Antibody variants against a hemerythrin-like protein

The target was a hemerythrin-like metal-binding protein from Dongia, possibly a single domain of it: MYTLTPAMLTGIAQLDAEHHDLVAAINQLRAAEADGTASDCGKQLRRFRDLLATHFESEEIYLRLLNYPWAGHHADHHGSILTMLDQLQEALLGGERQPGGIAEECYSELLGTVLTMDLRFLNWHQELQSRSR

The starting antibody Fv, numbered sequentially along each chain, was: VH: EVQLLESGGGLVQPGGSLRLSCAASGFTFSSYFMAWVRQAPGKGLEWVSRIFQDGSITHYADSVKGRFTISRDNSKNTLYLQMNSLRAEDTAVYYCAGLKLSYSSSGRGIGIIISFHWGQGTLVTVSS VL: DIQMTQSPSSLSASVGDRVTITCRASQSISSYLAWYQQKPGKAPKLLIYKASTLQTGVPSRFSGSGSGTEFSLTISGLQPDDFATYYCQQSDSSPWTFGQGTKVEIK

Folding the sequences together gives this model.
């Protein structure tokens, strides 16, 4: 079972709740890899991809609501992740990729996004709070 | 029933101060970004100030920066705007507004829901 | 600051007409544009966000399009309830700015 560790929490309740939903979707994909066909895995990967796209849109609106200076760069990175997931699904359903390890790749991408992009935003946020005092 | 009710408007002389309040009910106040938007008589809309859900980040229009202070008390479901050094150009109806994003949780599939609420406004007049 | 310029400033139209309001940004705002409707003595109402996404509960006769610097709001089959002032607003950069408004009047 994949989980969010304390080090992965942003402290923003909306974003943390969305990240929990994403991890739950990754765990459903992991279960489909263990018991399912490439078609079942493809369905769960599509579900995760669509949920992630919705999360990305929500986050991009929040970053602009907060006037985050690098919101555009953050959004570009989101687009590259979605493209990668679309290519992975095509490879899976086309037989170029076998089921197995896909849930781990999705979790690694989510973790990489949280640790590099979302936490960079939180460090910026905390510096603003310190200067406003 | 969702309500945002502004109060504290009135007539004040230039250089004076006012404190606006916005009482919220019918929704989880602490989950919303809050803002003040103003509209001068016969003019368009202007974003005055914004505040994050926990009060940690604030933004101000350049025209009010250093004079106005936005704050919130999540335990009282109330948004505030402290207005100091008021000028004639601050004359406007002041609206309280709240914004929340969420996932669609209905049977309609996955998507973003924007919950966006406005109050009815309170008039501030700055005149000699 | 990003200036938002609406065109026209006002228009007269009949029920059933198709009307289009345009909004130009002084620099690219991607798709971070919203449209609001305001009736006299009332608070604004969000119609469209992120250039083309209808807010929940907004009739499908409203549509938005555009990206970058040029945007439009279209009302297909104008209804009596649609006579109001319409504002565009960018949310790409602080400070957030509104257009000057477009008043839609009954002919």

All structures and binding effects described here were predicted by computation, and none was measured in an experiment.

The first mutant combined heavy-chain His59→Leu in CDR-H2 with heavy-chain Gly107→Gln in CDR-H3, and it came out ahead in the prediction. The starting antibody had no reliable binding pose, whereas the mutant settled into one. Leu59 rested against Asn67 in a target loop, and Gln107 only grazed target Arg47. Leucine may have offered a better packing surface than the polar histidine, but the two swaps were not tested separately. This mutant became the parent.

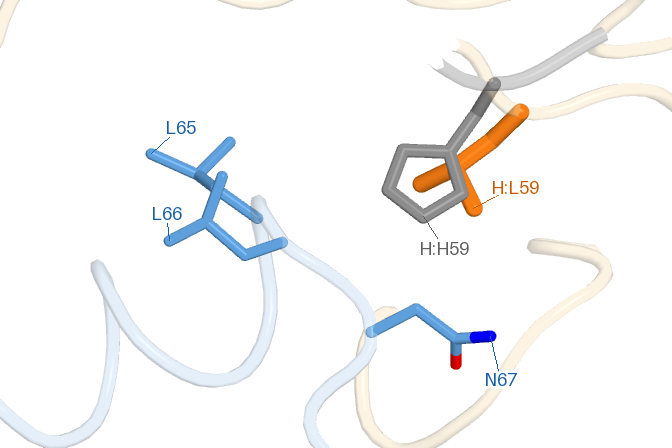
Heavy-chain His59→Leu is shown near target Leu65, Leu66 and Asn67, with the old side chain in gray, the new one in orange and target residues in blue. In every panel, a dashed line is a polar contact in that particular model; only those that persist from model to model count as bonds in the text.

Heavy-chain Leu99→Phe, Tyr103→Trp and Ile112→Tyr, all in CDR-H3, were together computed to be strongly unfavorable. In the parent, Leu99 packed against target Leu65, Tyr103 against target Glu18 and Thr54, and Ile112 against target Thr54, Glu57 and Ser58. The mutant had no dependable pose. All three side chains had grown, so crowding was plausible, although this result alone could not locate it. The parent was kept.

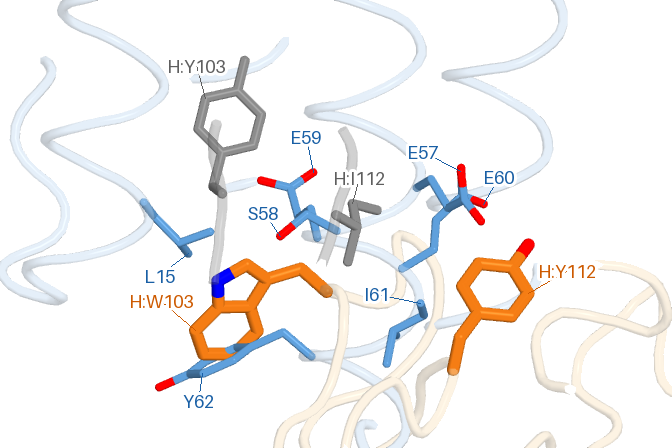
Heavy-chain Tyr103→Trp and Ile112→Tyr are shown with target residues including Leu15, Glu57, Ser58 and Ile61.

A mutant carrying heavy-chain Ile57→Asn with light-chain Tyr32→Phe and Asp92→Glu fell far behind in the prediction. Ile57, in CDR-H2, had lain against target Leu128. Tyr32, in CDR-L1, had hydrogen-bonded to target Glu60 and packed against target Arg64, which also formed a salt bridge with Asp92 of CDR-L3. The swaps made a hydrophobic contact polar, removed a hydroxyl and lengthened an acidic side chain. Any of these might explain why the mutant could no longer be placed with confidence.

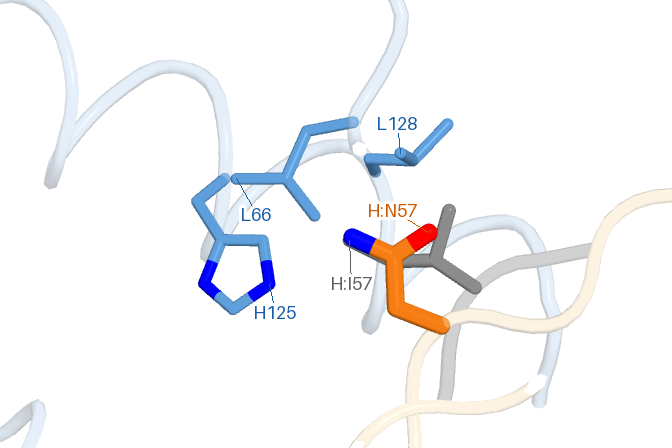
Heavy-chain Ile57→Asn is shown beside target Leu66, His125 and Leu128.

On its own, light-chain Tyr32→Lys was expected to reduce affinity sharply. No convincing pose remained. Lysine could in principle pair with target Glu60, but it lacked the flat ring that had packed against target Arg64 and would have brought a positive charge near that arginine. The site appeared to suit a side chain that could serve both neighbors.

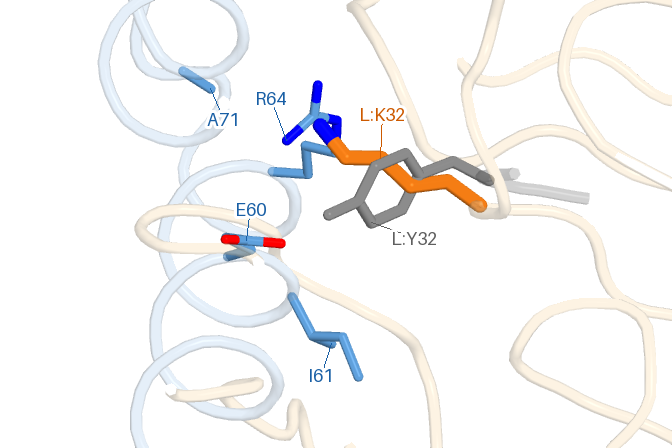
Light-chain Tyr32→Lys is shown with target Glu60, Ile61, Arg64 and Ala71.

The next mutant joined heavy-chain Phe33→Met and Ile110→Phe to light-chain Ser91→Leu, and it came out behind in the prediction. Phe33, in CDR-H1, had covered a hydrophobic patch formed by target Tyr62, Leu65 and Leu66. Ile110 had packed against target Asp50, Leu51 and Thr54, while Ser91 only brushed target Arg64. All three replacements were hydrophobic, yet the pose became uncertain, suggesting that shape mattered as well as nonpolar character.

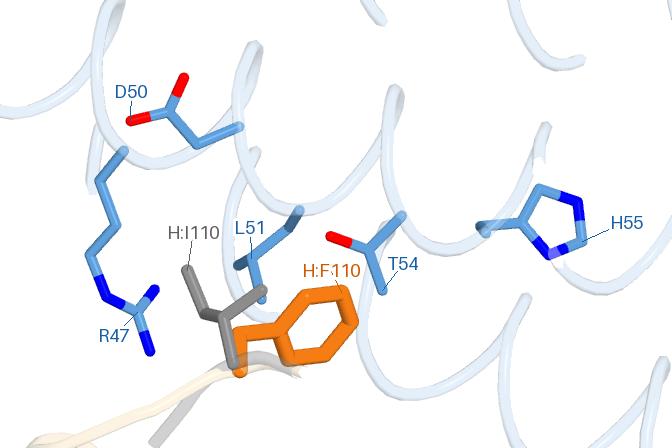
Heavy-chain Ile110→Phe is shown among target Arg47, Asp50, Leu51, Thr54 and His55.

Heavy-chain Ser56→Glu and Gly111→Glu, made with light-chain Tyr32→Leu, were computed to be highly unfavorable. Ser56 had touched target Gln129, and Gly111 had lain at the edge of contact with target Thr54. The mutant gave no trustworthy pose. Leucine could not reproduce the hydrogen bond from Tyr32 to target Glu60, and the added negative charges may have been unwelcome on a surface that already bore several acidic residues.

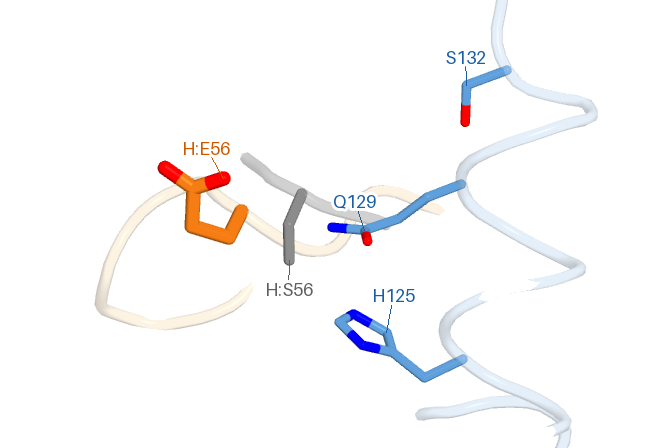
Heavy-chain Ser56→Glu is shown near target His125, Gln129 and Ser132.

The heavy-chain combination Tyr103→Trp, Ile112→Tyr and Ile113→Thr was expected to enhance affinity greatly. Trp103 kept the contacts with target Glu18 and Thr54, extended to target Gln14, Leu51 and His55, and hydrogen-bonded to target Asp21. Tyr112 retained the packing of the isoleucine, reached target Ile61 and hydrogen-bonded to target Glu57. Both residues offered a broad ring with a hydrogen-bond donor, a good match for helices that mix nonpolar surface with carboxylates. Thr113 made no lasting contact with the target. Elsewhere, light-chain Tyr49 gained a contact with target Ile61, and heavy-chain Ile110 lost its contact with target Thr54.

The same two aromatic swaps had fared badly alongside heavy-chain Leu99→Phe. Phe99 was therefore the likely cause of that result, although Thr113 might instead have been needed to accommodate the larger rings. This mutant became the new parent.

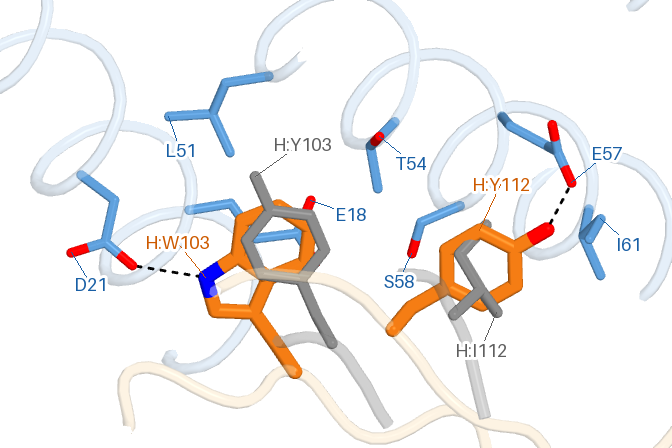
Heavy-chain Tyr103→Trp and Ile112→Tyr are shown with target Glu18, Asp21, Leu51, Thr54, Glu57, Ser58 and Ile61.

With heavy-chain Phe33→Ile, Arg50→Ala and Ile57→Leu, the design came out far behind in the prediction. In the parent, Phe33 still covered the hydrophobic patch, Arg50 hydrogen-bonded to the backbone of target Arg64 and Leu65, and Ile57 touched target His125. Alanine could not supply those hydrogen bonds, and isoleucine offered less surface than a phenyl ring. The pose became unreliable, but no single swap could be blamed.

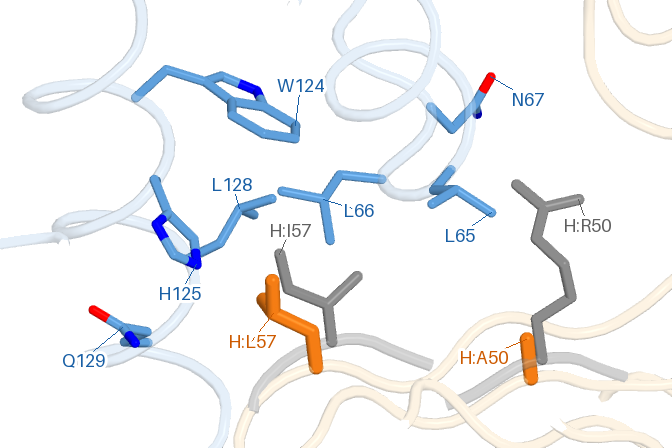
Heavy-chain Ile57→Leu and Arg50→Ala are shown with target residues including Leu65, Leu66, His125 and Leu128.

The single swap heavy-chain Ser56→Asp was computed to be unfavorable. Aspartate kept the packing against target Gln129 and the backbone hydrogen bond to target Ser132, and it added a hydrogen bond to Gln129 and a salt bridge to target Arg133. Its heavy-chain neighbors changed, however. Arg50 lost its bond to the backbone of target Leu65, Phe52 left target Tyr62, and Ile57 moved from target His125 to Gln129. The new polar contacts at the rim may have drawn CDR-H2 away from more valuable ones.

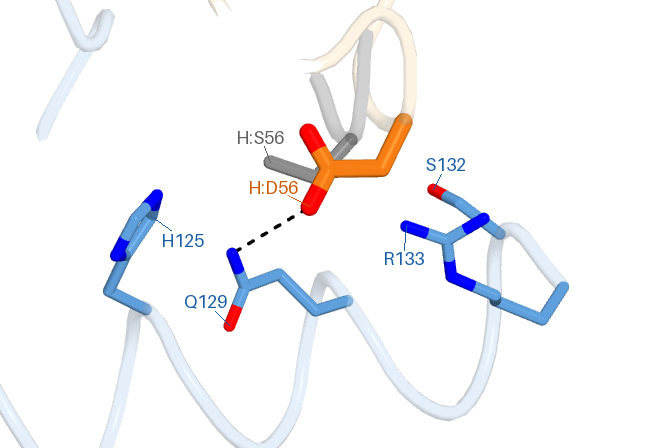
Heavy-chain Ser56→Asp is shown with target His125, Gln129, Ser132 and Arg133.

A large drop in affinity was expected when heavy-chain Trp103→Leu was combined with light-chain Tyr32→Phe and Asp92→Ala. Each swap removed a polar group that had engaged the target: the indole nitrogen bonded to Asp21, the hydroxyl bonded to Glu60 and the carboxylate paired with Arg64. Leucine was also much smaller than tryptophan. No well-defined pose survived, consistent with these contacts mattering as a group.

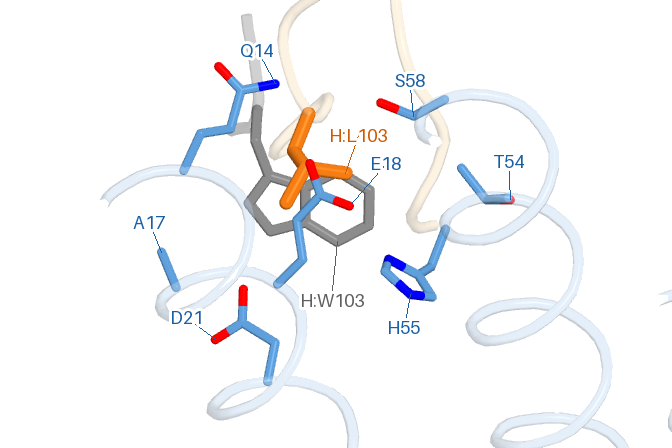
Heavy-chain Trp103→Leu is shown with target residues including Gln14, Glu18, Asp21, Thr54 and His55.

Light-chain Ser94→Ala, in CDR-L3, came out about level with the parent in the prediction. Serine had formed a backbone hydrogen bond with target Asn67, whereas alanine only skimmed that residue. This contact apparently contributed little, and the parent was retained.

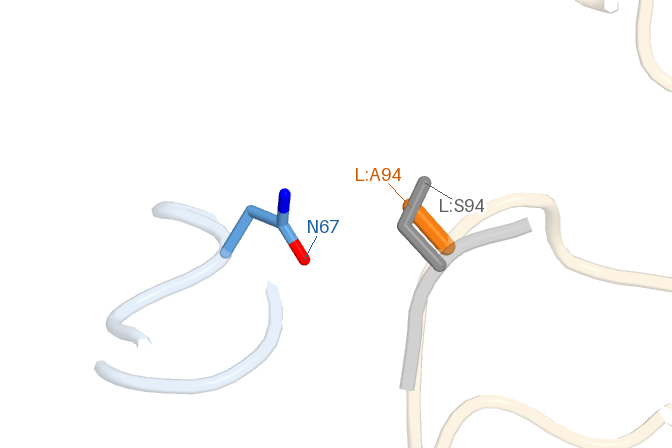
Light-chain Ser94→Ala is shown beside target Asn67.

Heavy-chain Phe52→Val, in CDR-H2, was computed to be strongly favorable. Phenylalanine had packed against target Tyr62, Leu66 and His125, and valine touched only Leu66. In exchange, heavy-chain Ser56 gained a hydrogen bond to target His125, and heavy-chain Ile57 gained packing against target Leu66. The bulky ring had probably kept its neighbors from seating closely, so a smaller residue improved the fit of the whole loop. The Val52 mutant became the parent.

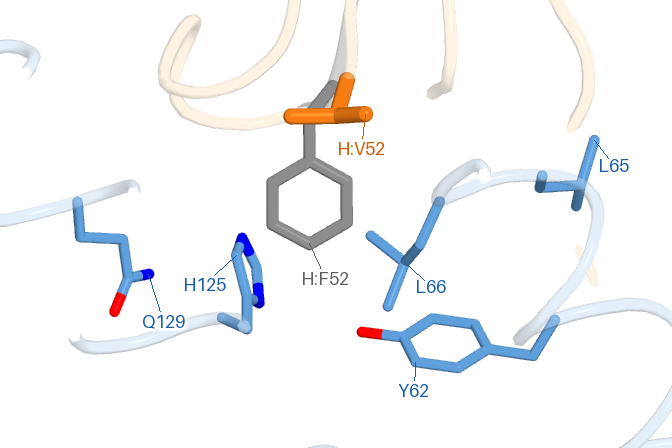
Heavy-chain Phe52→Val is shown with target Tyr62, Leu65, Leu66, His125 and Gln129.

Pairing heavy-chain Ile57→Arg with light-chain Tyr32→Ala left the design far behind in the prediction. Ile57 had nestled among target Leu66, Trp124, His125 and Leu128. Arginine hydrogen-bonded to the backbone of Leu66 but packed only against Trp124 and Leu128, and the bond from heavy-chain Ser56 to His125 disappeared. Ala32 still touched target Arg64 but lost target Glu60 and Ile61. Both sites gave up contacts, and either could have accounted for the decline.

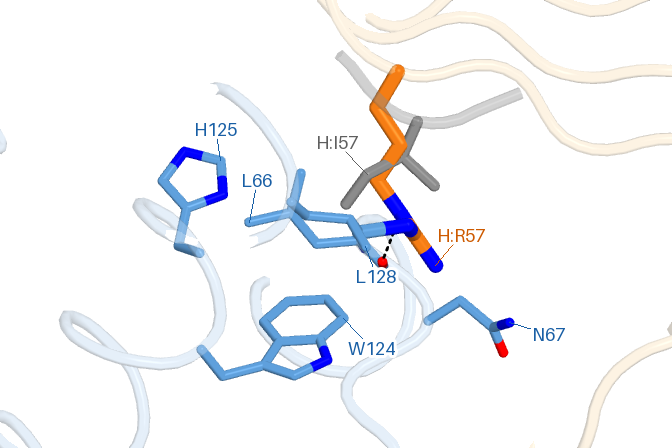
Heavy-chain Ile57→Arg is shown among target Leu66, Asn67, Trp124, His125 and Leu128.

Heavy-chain Ser102→Ala and Gly111→Leu, together with light-chain Ser94→Gly, were expected to reduce affinity. Ala102 grazed target Gln14 as serine had, Leu111 lost the faint contact with target Thr54, and Gly94 made a backbone hydrogen bond to target Asn67. The main losses lay elsewhere in the heavy chain, where Leu101 gave up its backbone bond to target Gln14 and Trp103 parted from target Leu51 and Thr54. Replacing the flexible Gly111 may have reshaped CDR-H3, though that swap was not tested alone.

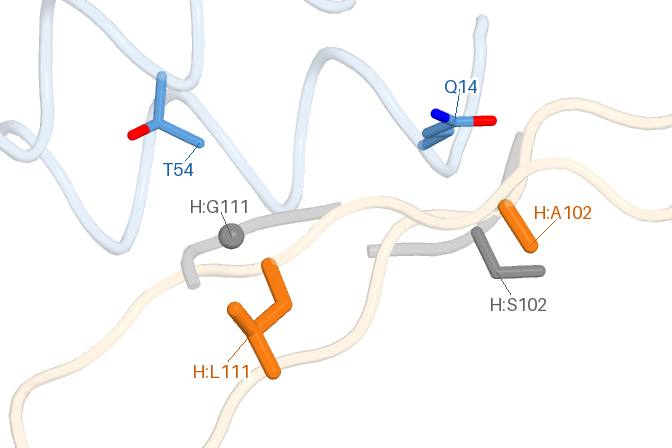
Heavy-chain Gly111→Leu and Ser102→Ala are shown with target Gln14 and Thr54.

The best design overall was thus the Val52 mutant, which had a confidently modelled interface and came out far ahead of the starting antibody in the prediction. It carried heavy-chain Phe52→Val, His59→Leu, Tyr103→Trp, Gly107→Gln, Ile112→Tyr and Ile113→Thr, with the light chain unchanged.

Its sequence was: VH: EVQLLESGGGLVQPGGSLRLSCAASGFTFSSYFMAWVRQAPGKGLEWVSRIVQDGSITLYADSVKGRFTISRDNSKNTLYLQMNSLRAEDTAVYYCAGLKLSWSSSQRGIGYTISFHWGQGTLVTVSS VL: DIQMTQSPSSLSASVGDRVTITCRASQSISSYLAWYQQKPGKAPKLLIYKASTLQTGVPSRFSGSGSGTEFSLTISGLQPDDFATYYCQQSDSSPWTFGQGTKVEIK

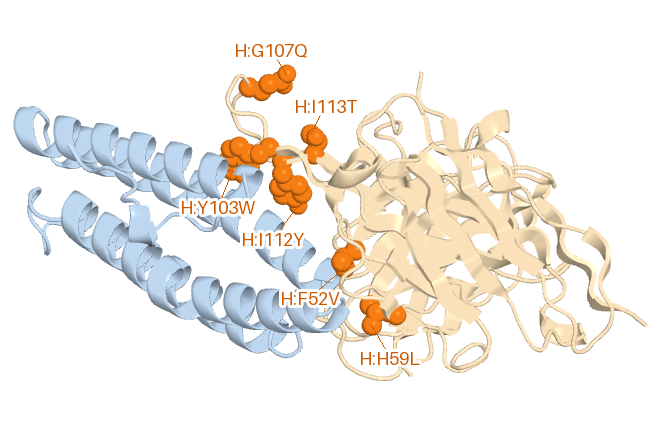
The whole final complex is shown with the target in pale blue, the antibody in pale orange and the side chains that differ from the start as orange spheres.

Taken together, the predictions favored a hydrophobic center bordered by well-placed polar groups. Heavy-chain Phe33, Val52, Leu99 and Leu101 covered target Ile61, Tyr62, Leu65 and Leu66, with a small side chain preferred to a ring at position 52. Heavy-chain Ile57 extended this packing toward target Trp124 and Leu128, while heavy-chain Arg50 bonded to the backbone of target Leu65 and heavy-chain Ser56 to target His125. The target's acidic residues were best met by aromatic hydrogen-bond donors: heavy-chain Trp103 for Asp21, heavy-chain Tyr112 for Glu57 and light-chain Tyr32 for Glu60. Light-chain Asp92 supplied a negative charge for target Arg64.

The predictions disfavored lysine at light-chain position 32 and aspartate at heavy-chain position 56. Less directly, from mutants with several swaps, they argued against other replacements of light-chain Tyr32, changes to heavy-chain Phe33 or Ile57, and added bulk at heavy-chain positions 99 and 111. They favored side chains that let neighboring residues fit, even at the cost of some contacts of their own.